# Reading a nanobody interface, mutant by mutant

The target is a glutaredoxin domain-containing protein from Archaea, possibly one domain of a longer chain.

Target sequence: MDVTIYTKKDCDRCKAMKEFLNKYDISYTEKDIMNPEVGSELVKNDYITEHFCDENECIVITPVINIDGKWMYKEFFGINGFAEYRAKRFFNIG

The binder is a 114-residue nanobody with this starting sequence: QVQLVESGGGLVQVGGSLRLSCVVSGSSFHLSRVGWYRQAPGKRREMVADIKQNGKTNYAGSVKGRFTISRDNAKKTSYLQMNNVKPEDTGVYYCRLNSKETYWGQGTQVTVSS

Predicted structure:
């Protein structure tokens, strides 16, 4: 399972996701969207521009998650932020 | 803080070319939409061109085919290449950055002479 998360500094949702992945020993690659090279590559993707951008700004919400080439959000996040029960279900934990 | 500095304006003859630059200081350039606007004396500021984060462009009809907007995210710079300029292109050209707030530069004067 190839997990990549795209994050930024001072992101509570990012912190919660990372704490979960670390707690259950799930390996991941972290990339900082404030790095222009990372952010520029990400916004070239049509899925990202459709779902993570508004009229003026891109990556209006973080983290952006890619697992085995598939972009994900609702698998881990709900109305109240990080949803640990959804993440456990996705990773087949306990 | 976000700051925008336009440069490259000046006097250009009808039919000539000029390249404007907008250098952005701040951390969000690559995630923001960038635009060029112009204002002639006594007129409203009007859109000339804009370029989205993914490089998609949009142009005002009066400049389509003559002007080209581009961006260099690594240099935090947008360019407006003005070709085959006309007297109606005279005005102050402003760079706009759209993010959480809208930011404007102070402008650069372009004067097209016959």
């Amino acid at each position: 399972m190839d997990v990549t998360i795209y994050t930024k500094k001072d992101c509570d949702r990012c912190k919660a996701m990372k704490e979960f992945l670390n707690k259950y020993d799930i390996s991941y690659t972290e990339k900082d969207i404030m790095n222009p090279e990372v952010g520029s590559e990400l916004v070239k993707n049509d899925y990202i521009t459709e779902h993570f951008c508004d009229e003026n700004e891109c990556i209006v919400i973080t983290p952006v998650i890619n697992i085995d080439g598939k972009w994900m959000y609702k698998e881990f996040f709900g109305i109240n932020g990080f949803a640990e029960y959804r993440a456990k279900r996705f990773f087949n934990i306990g | 803080q976000v700051q925008l500095v336009e440069s490259g304006g000046g006097l250009v003859q009808v039919g000539g070319s000029l390249r404007l630059s907008c250098v952005v200081s701040g951390s969000s350039f690559h995630l923001s939409r960038v635009g060029w606007y112009r204002q002639a004396p006594g007129k409203r500021r009007e859109m000339v061109a804009d370029i989205k984060q993914n490089g998609k462009t949009n142009y005002a009809g009066s400049v389509k085919g003559r002007f080209t907007i581009s961006r260099d995210n690594a240099k935090k710079t947008s360019y407006l290449q003005m070709n085959n300029v006309k007297p109606e292109d005279t005005g102050v050209y402003y760079c706009r950055l759209n993010s959480k707030e809208t930011y404007w530069g102070q402008g650069t004067q372009v004067t097209v002479s016959s």

Numbering runs sequentially along each chain, not by an antibody scheme. The target's site combines helical residues, including P36, G39, S40 and V43, with loop residues at I33 to N35 and between C53 and V60. The latter stretch carries the acidic D54, E55 and E57.

Every structure and outcome here is computed, and none is measured. Each mutant is made from, and compared with, the working design, meaning the best binder so far.

## 1. Positions 54 and 99

Is binding increased, decreased or unchanged by N to Y at position 54 with S to N at position 99?

Result: Predicted binding is greatly decreased. In the starting binder, N54 in CDR2 rests against target T49, while S99 in CDR3 grazes target N56 and E57. The mutant cannot be placed reliably on the target, and neither mutation can be blamed alone.

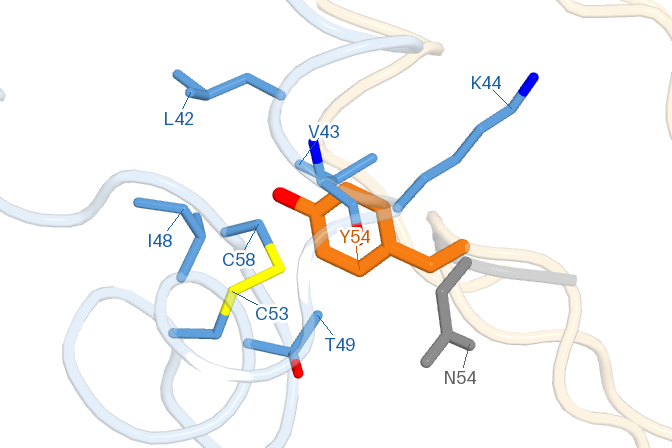
N to Y at position 54 is laid onto the earlier pose, with the old side chain gray, the new one orange, and target residues including V43 and T49 blue. Dashes in these pictures mark polar contacts in a single prediction; only those that persist from model to model count as bonds in the text.

## 2. Positions 30 and 98

Is H to F at position 30 with N to Q at position 98 a gain, a loss or neutral?

Result: A predicted loss. H30 in CDR1 hydrogen-bonds to the backbone of target I33 and lies against target M34, P36 and G39. N98 in CDR3 hydrogen-bonds to target N56. Phenylalanine cannot supply histidine's side-chain bond, but with two mutations and an uncertain pose, that is only a possible cause.

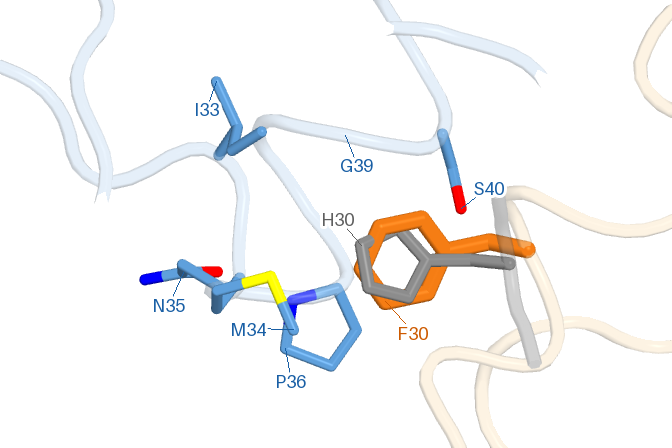
H to F at position 30 appears with target I33, M34, P36 and G39.

## 3. Position 33

Does R to Q at position 33 raise binding?

Result: It doesn't; it sharply lowers predicted binding. R33 in CDR1 holds target N56 through a backbone-to-backbone hydrogen bond and a further hydrogen bond. Glutamine can also form such bonds, yet no dependable pose emerges. Arginine's reach or positive charge probably matters beside this acidic loop.

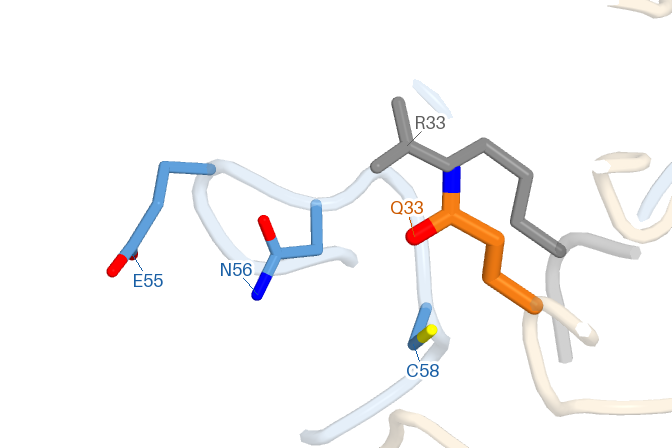
R to Q at position 33 appears with target E55, N56 and C58.

## 4. Positions 30 and 33

What's the binding verdict on H to E at position 30 with R to Q at position 33?

Result: Unfavorable, with much weaker binding expected. Both original residues make hydrogen bonds to the target, and the mutant's placement is unresolved. Since the position 33 mutation is very damaging alone, we learn little about glutamate at position 30.

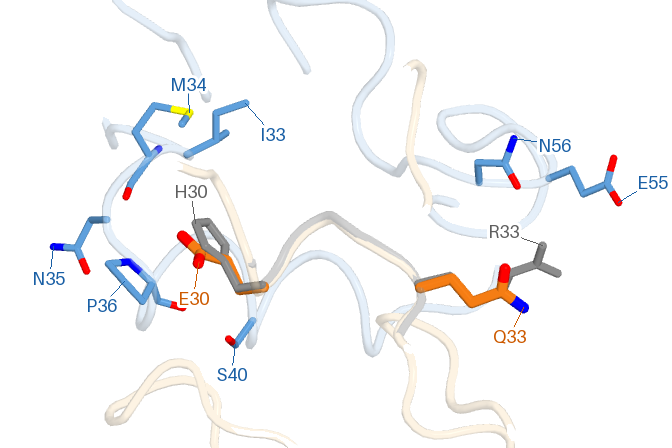
H to E at position 30 and R to Q at position 33 are laid onto the earlier pose near target I33, M34, E55 and N56.

## 5. Position 53

Does the mutant with Q to Y at position 53 retain less affinity than the working design?

Result: No, it is predicted to hold more. Q53 in CDR2 touches target V43 and C58 and hydrogen-bonds to the backbone of target N56. Tyrosine keeps the V43 and C58 contacts, adds packing against target C53, N56 and E57, and bonds instead to the backbone of target D54. A broad ring tipped with a hydroxyl seems to suit this meeting of helix and loop. Elsewhere, binder L31 gains contact with target I59, and binder S99 with target E57. This mutant becomes the working design.

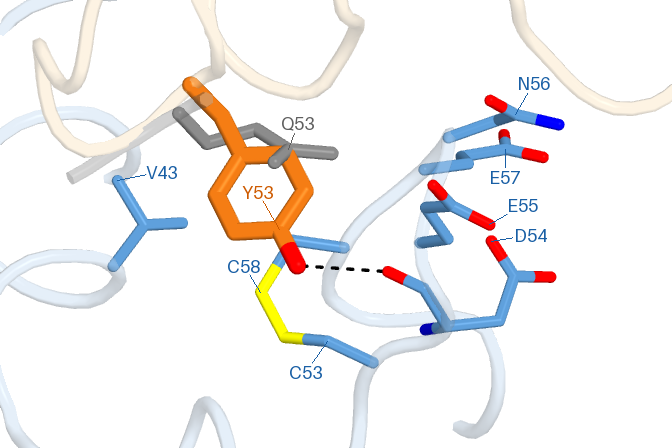
Q to Y at position 53 appears with target V43 and C53 through C58.

## 6. Position 33

Is R to K at position 33 worth pursuing?

Result: Not for binding, which is computed to be about the same. Lysine preserves the hydrogen bonds and packing with target N56, although binder S99 loses its packing against target E57. This supports the idea that a long, positive side chain suits the position. The working design keeps arginine.

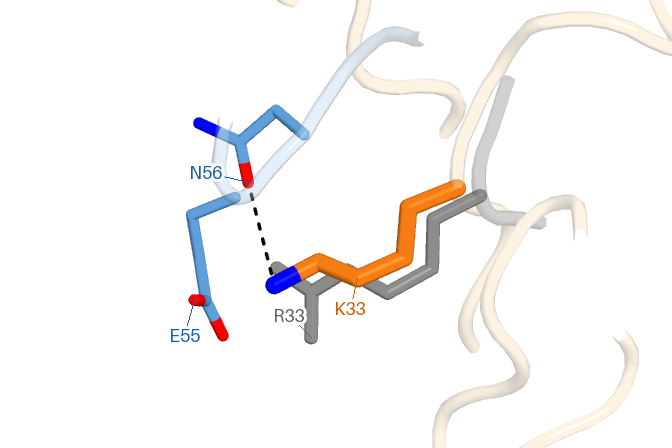
R to K at position 33 appears with target E55 and N56.

## 7. Position 31

Does L to G at position 31 leave binding increased, decreased or unchanged?

Result: Greatly decreased, by prediction. L31 in CDR1 sits against target G39 and I59, and its backbone bonds to that of target C58. Glycine could in principle keep that bond, yet the mutant has no trustworthy pose. Lost nonpolar packing and a floppier loop are both plausible causes.

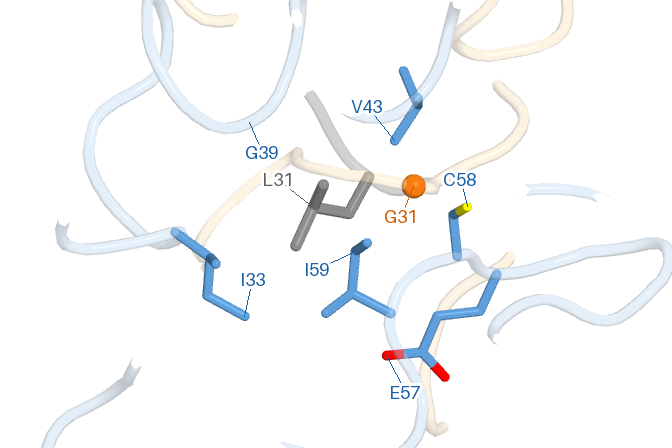
L to G at position 31 is laid onto the earlier pose near target G39, C58 and I59.

## 8. Positions 31 and 53

Would you label L to I at position 31 with Y to N at position 53 a gain, a loss or neutral?

Result: A large predicted loss. Isoleucine moves a branch next to the backbone that bonds to target C58, and asparagine removes the ring spanning target V43 and the acidic loop. Either could hurt, and the modelled complex is too uncertain to say more.

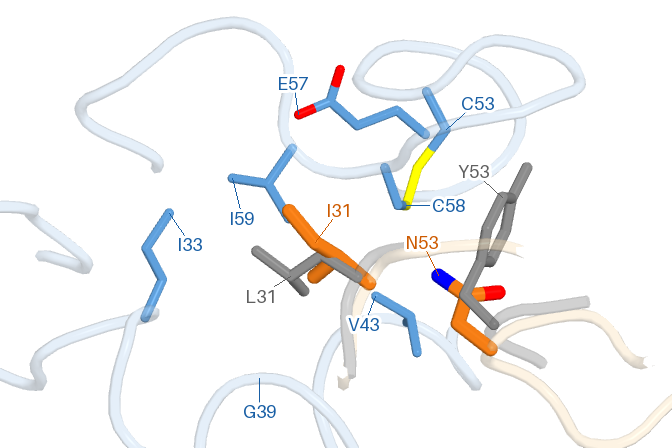
L to I at position 31 and Y to N at position 53 are laid onto the earlier pose near target G39, V43 and C58.

## 9. Position 34

Does V to I at position 34 raise binding?

Result: It doesn't; predicted binding is flat. Although this CDR1 position neighbors binder R33, neither side chain makes lasting contact with the target, so the extra carbon presumably has nothing to offer. Valine stays.

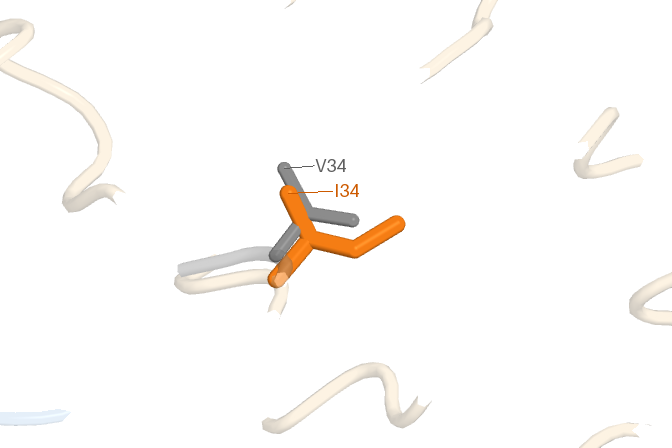
V to I at position 34 appears with no target residue close enough to draw.

## 10. Positions 53 and 99

What's the verdict on Y to G at position 53 with S to E at position 99?

Result: Unfavorable, with weaker modelled binding. Glycine reduces tyrosine's broad footprint to a brush with target V43. Glutamate only skims the like-charged target E57, and binder K100 loses a backbone hydrogen bond to that residue. The missing ring and charge repulsion may both contribute.

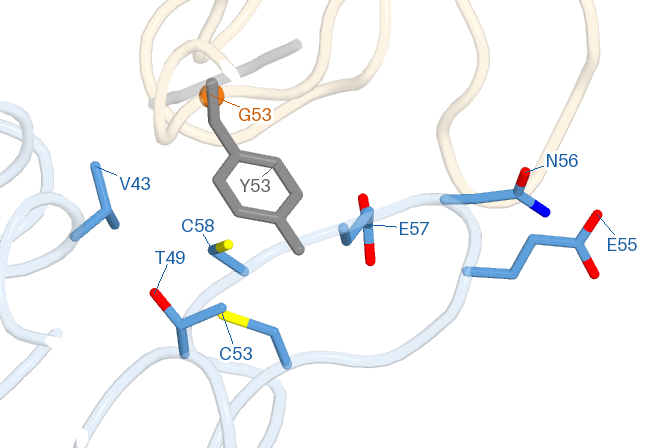
Y to G at position 53 appears with target V43, C53, N56, E57 and C58.

## 11. Position 54

Does N to D at position 54 leave less affinity than the working design has?

Result: No, predicted affinity is about the same. In the working design this CDR2 residue scarcely reaches target V43, and the similarly shaped aspartate does likewise. Such a marginal position apparently tolerates the charge. Asparagine stays.

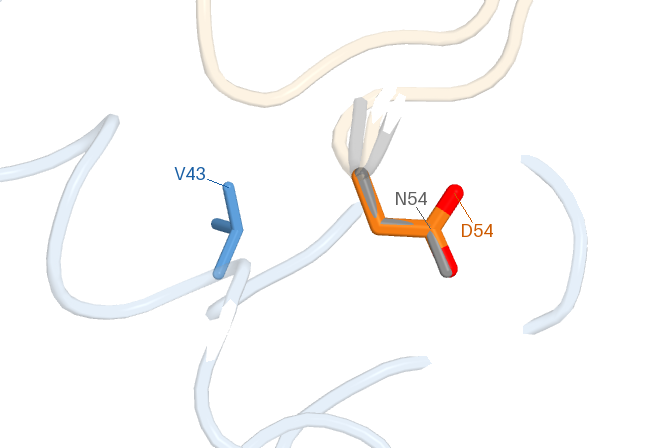
N to D at position 54 appears with target V43.

## 12. Positions 30 and 52

Is H to Y at position 30 with K to R at position 52 worth pursuing?

Result: No, it is expected to bind far worse. Binder H30 fits against target M34, P36 and G39, whereas K52 in CDR2 only grazes target E55. The mutant finds no convincing placement. A larger ring may fit poorly where histidine sits, but arginine's effect is not separated out.

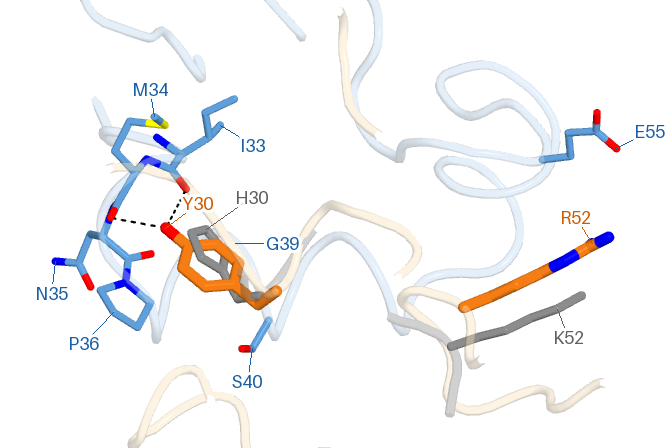
H to Y at position 30 and K to R at position 52 appear with target I33, M34, P36 and E55.

## 13. Positions 57 and 98

Is binding increased, decreased or unchanged by T to P at position 57 with N to F at position 98?

Result: Predicted binding is increased. Position 57 in CDR2 has no persistent target contact before or after, and F98 lies against target N56 as asparagine does. Binder S99 trades packing for a hydrogen bond with target E57, while binder K100 loses its backbone bond there and binder L31 leaves target I59.

These contacts do not clearly explain the gain. Proline might stiffen its loop, or phenylalanine might cover target N56 better. Both mutations enter the working design, and neither earns separate credit.

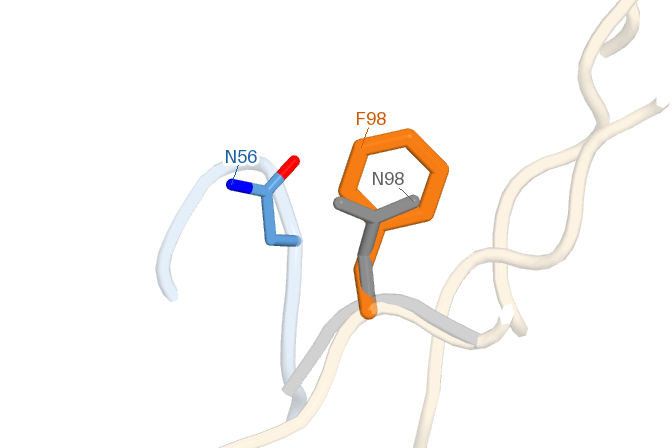
N to F at position 98 appears with target N56.

## 14. Position 100

Is K to Q at position 100 a gain, a loss or neutral?

Result: A computed loss. K100 in CDR3 lightly touches target E57, and glutamine makes only glancing contacts with target K8, E57 and V60. Binder L31 gains packing against target C58 and I59, but binder Y53 loses its bond to target D54 and its packing against target N56 and E57. Lysine's charge may help seat the acidic loop even without close contact.

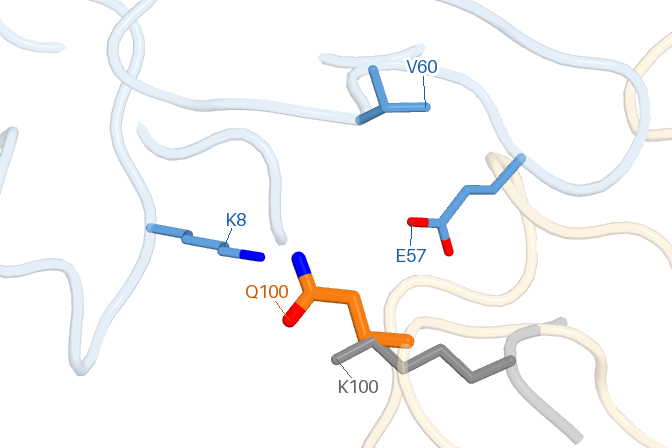
K to Q at position 100 appears with target K8, E57 and V60.

## 15. Positions 33 and 99

Does R to L at position 33 with S to F at position 99 raise binding?

Result: It doesn't; it lowers predicted binding. Leucine keeps the backbone bond and packing with target N56, but loses arginine's other hydrogen bonds, to target N56 and the backbone of target E55. Phenylalanine gives up serine's bond to target E57. Both mutations strip polar partners from the loop, which plausibly explains their joint cost.

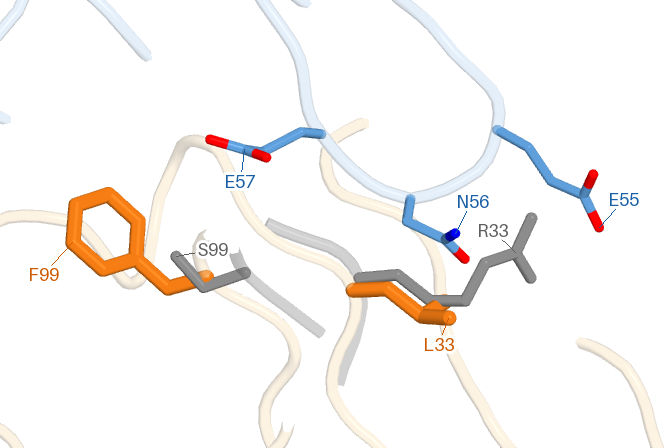
R to L at position 33 and S to F at position 99 appear with target E55, N56 and E57.

## 16. Position 31

What's the binding verdict on L to D at position 31?

Result: Unfavorable, with far weaker binding predicted. Leucine now rests against target I33 and G39, and aspartate yields no reliable complex. Pressing a charge against this nonpolar patch would probably strip away its water with little in return.

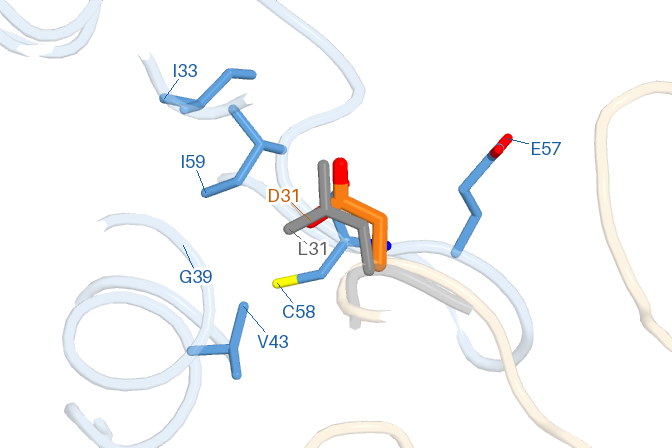
L to D at position 31 is laid onto the earlier pose near target I33, G39, V43 and C58.

## 17. Position 31

Does the mutant with L to I at position 31 retain less affinity than the working design?

Result: Yes, it is predicted to retain less. The backbone bond with target C58 survives, but packing shifts from target I33 and G39 to target V43 and C58. These side chains are equal in size and both nonpolar, so shape appears to matter too.

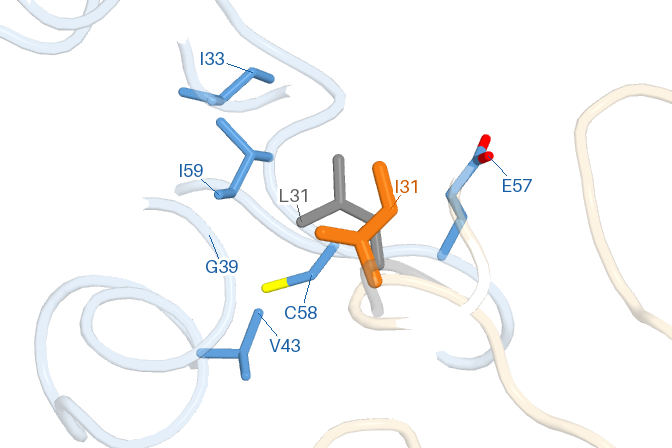
L to I at position 31 appears with target I33, G39, V43 and C58.

## 18. Position 31

Is L to F at position 31 worth pursuing?

Result: Yes, it is predicted to bind far better. Phenylalanine keeps leucine's contacts with target I33 and G39 and the backbone bond with target C58, while adding packing against target V43, C58 and V60. The ring seems to cover a nonpolar patch that leucine and isoleucine each cover only partly. Binder K100 also regains its backbone hydrogen bond to target E57. This mutation joins the working design.

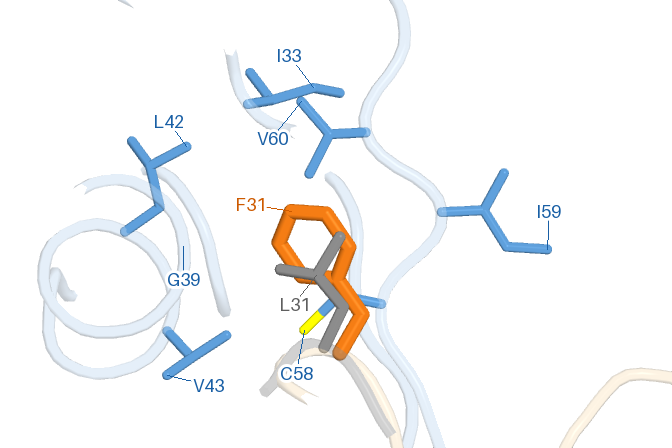
L to F at position 31 appears with target I33, G39, V43, C58 and V60.

## 19. Positions 33 and 99

Does R to H at position 33 with S to K at position 99 leave binding increased, decreased or unchanged?

Result: Predicted binding is greatly decreased. Binder R33 bonds to target E55 and N56, while binder S99 just brushes target E57. The mutant has no credible pose. Histidine, shorter and mostly uncharged, may be a poor substitute for arginine, though lysine could share the blame.

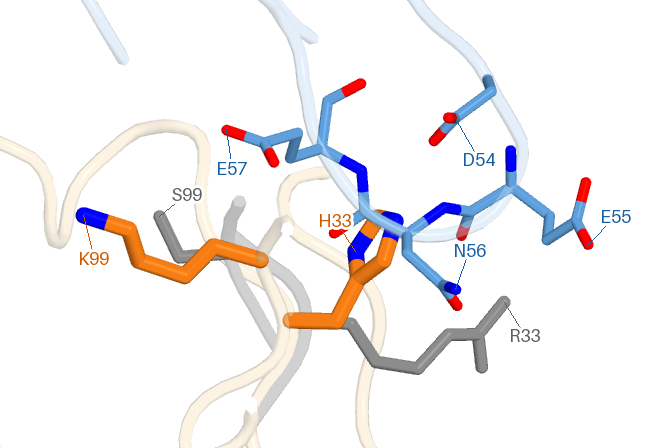
R to H at position 33 and S to K at position 99 are laid onto the earlier pose near target D54 through E57.

## What does this target want?

The best design overall is mutant 18: QVQLVESGGGLVQVGGSLRLSCVVSGSSFHFSRVGWYRQAPGKRREMVADIKYNGKPNYAGSVKGRFTISRDNAKKTSYLQMNNVKPEDTGVYYCRLFSKETYWGQGTQVTVSS

It carries L to F at position 31, Q to Y at position 53, T to P at position 57 and N to F at position 98. Its interface is modelled with confidence, and its predicted binding is far better than the starting design's.

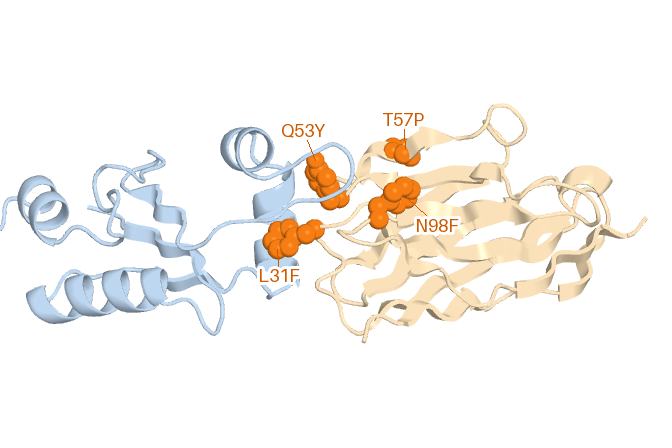
The final complex shows the target in pale blue and the binder in pale orange, with side chains that differ from the start as orange spheres.

The predictions favor aromatic rings where the target's helix meets its loops: phenylalanine at binder position 31 for the nonpolar patch, and tyrosine at position 53 for packing plus a bond to the target backbone. Facing the acidic loop, they favor arginine or lysine at position 33, and lysine over glutamine at position 100. Binder P57 and F98 are supported only as a pair.

They also favor keeping binder H30, although its replacements all come with a second mutation. Binder S28, K52 and the framework's N73 complete the interface at target M34, E55 and S40 respectively, but none is tested alone. Conservative mutations at binder positions 34 and 54 make little difference.

The predictions argue against glycine, aspartate or isoleucine at position 31, against removing the ring at position 53, and against giving up the positive side chains at positions 33 and 100.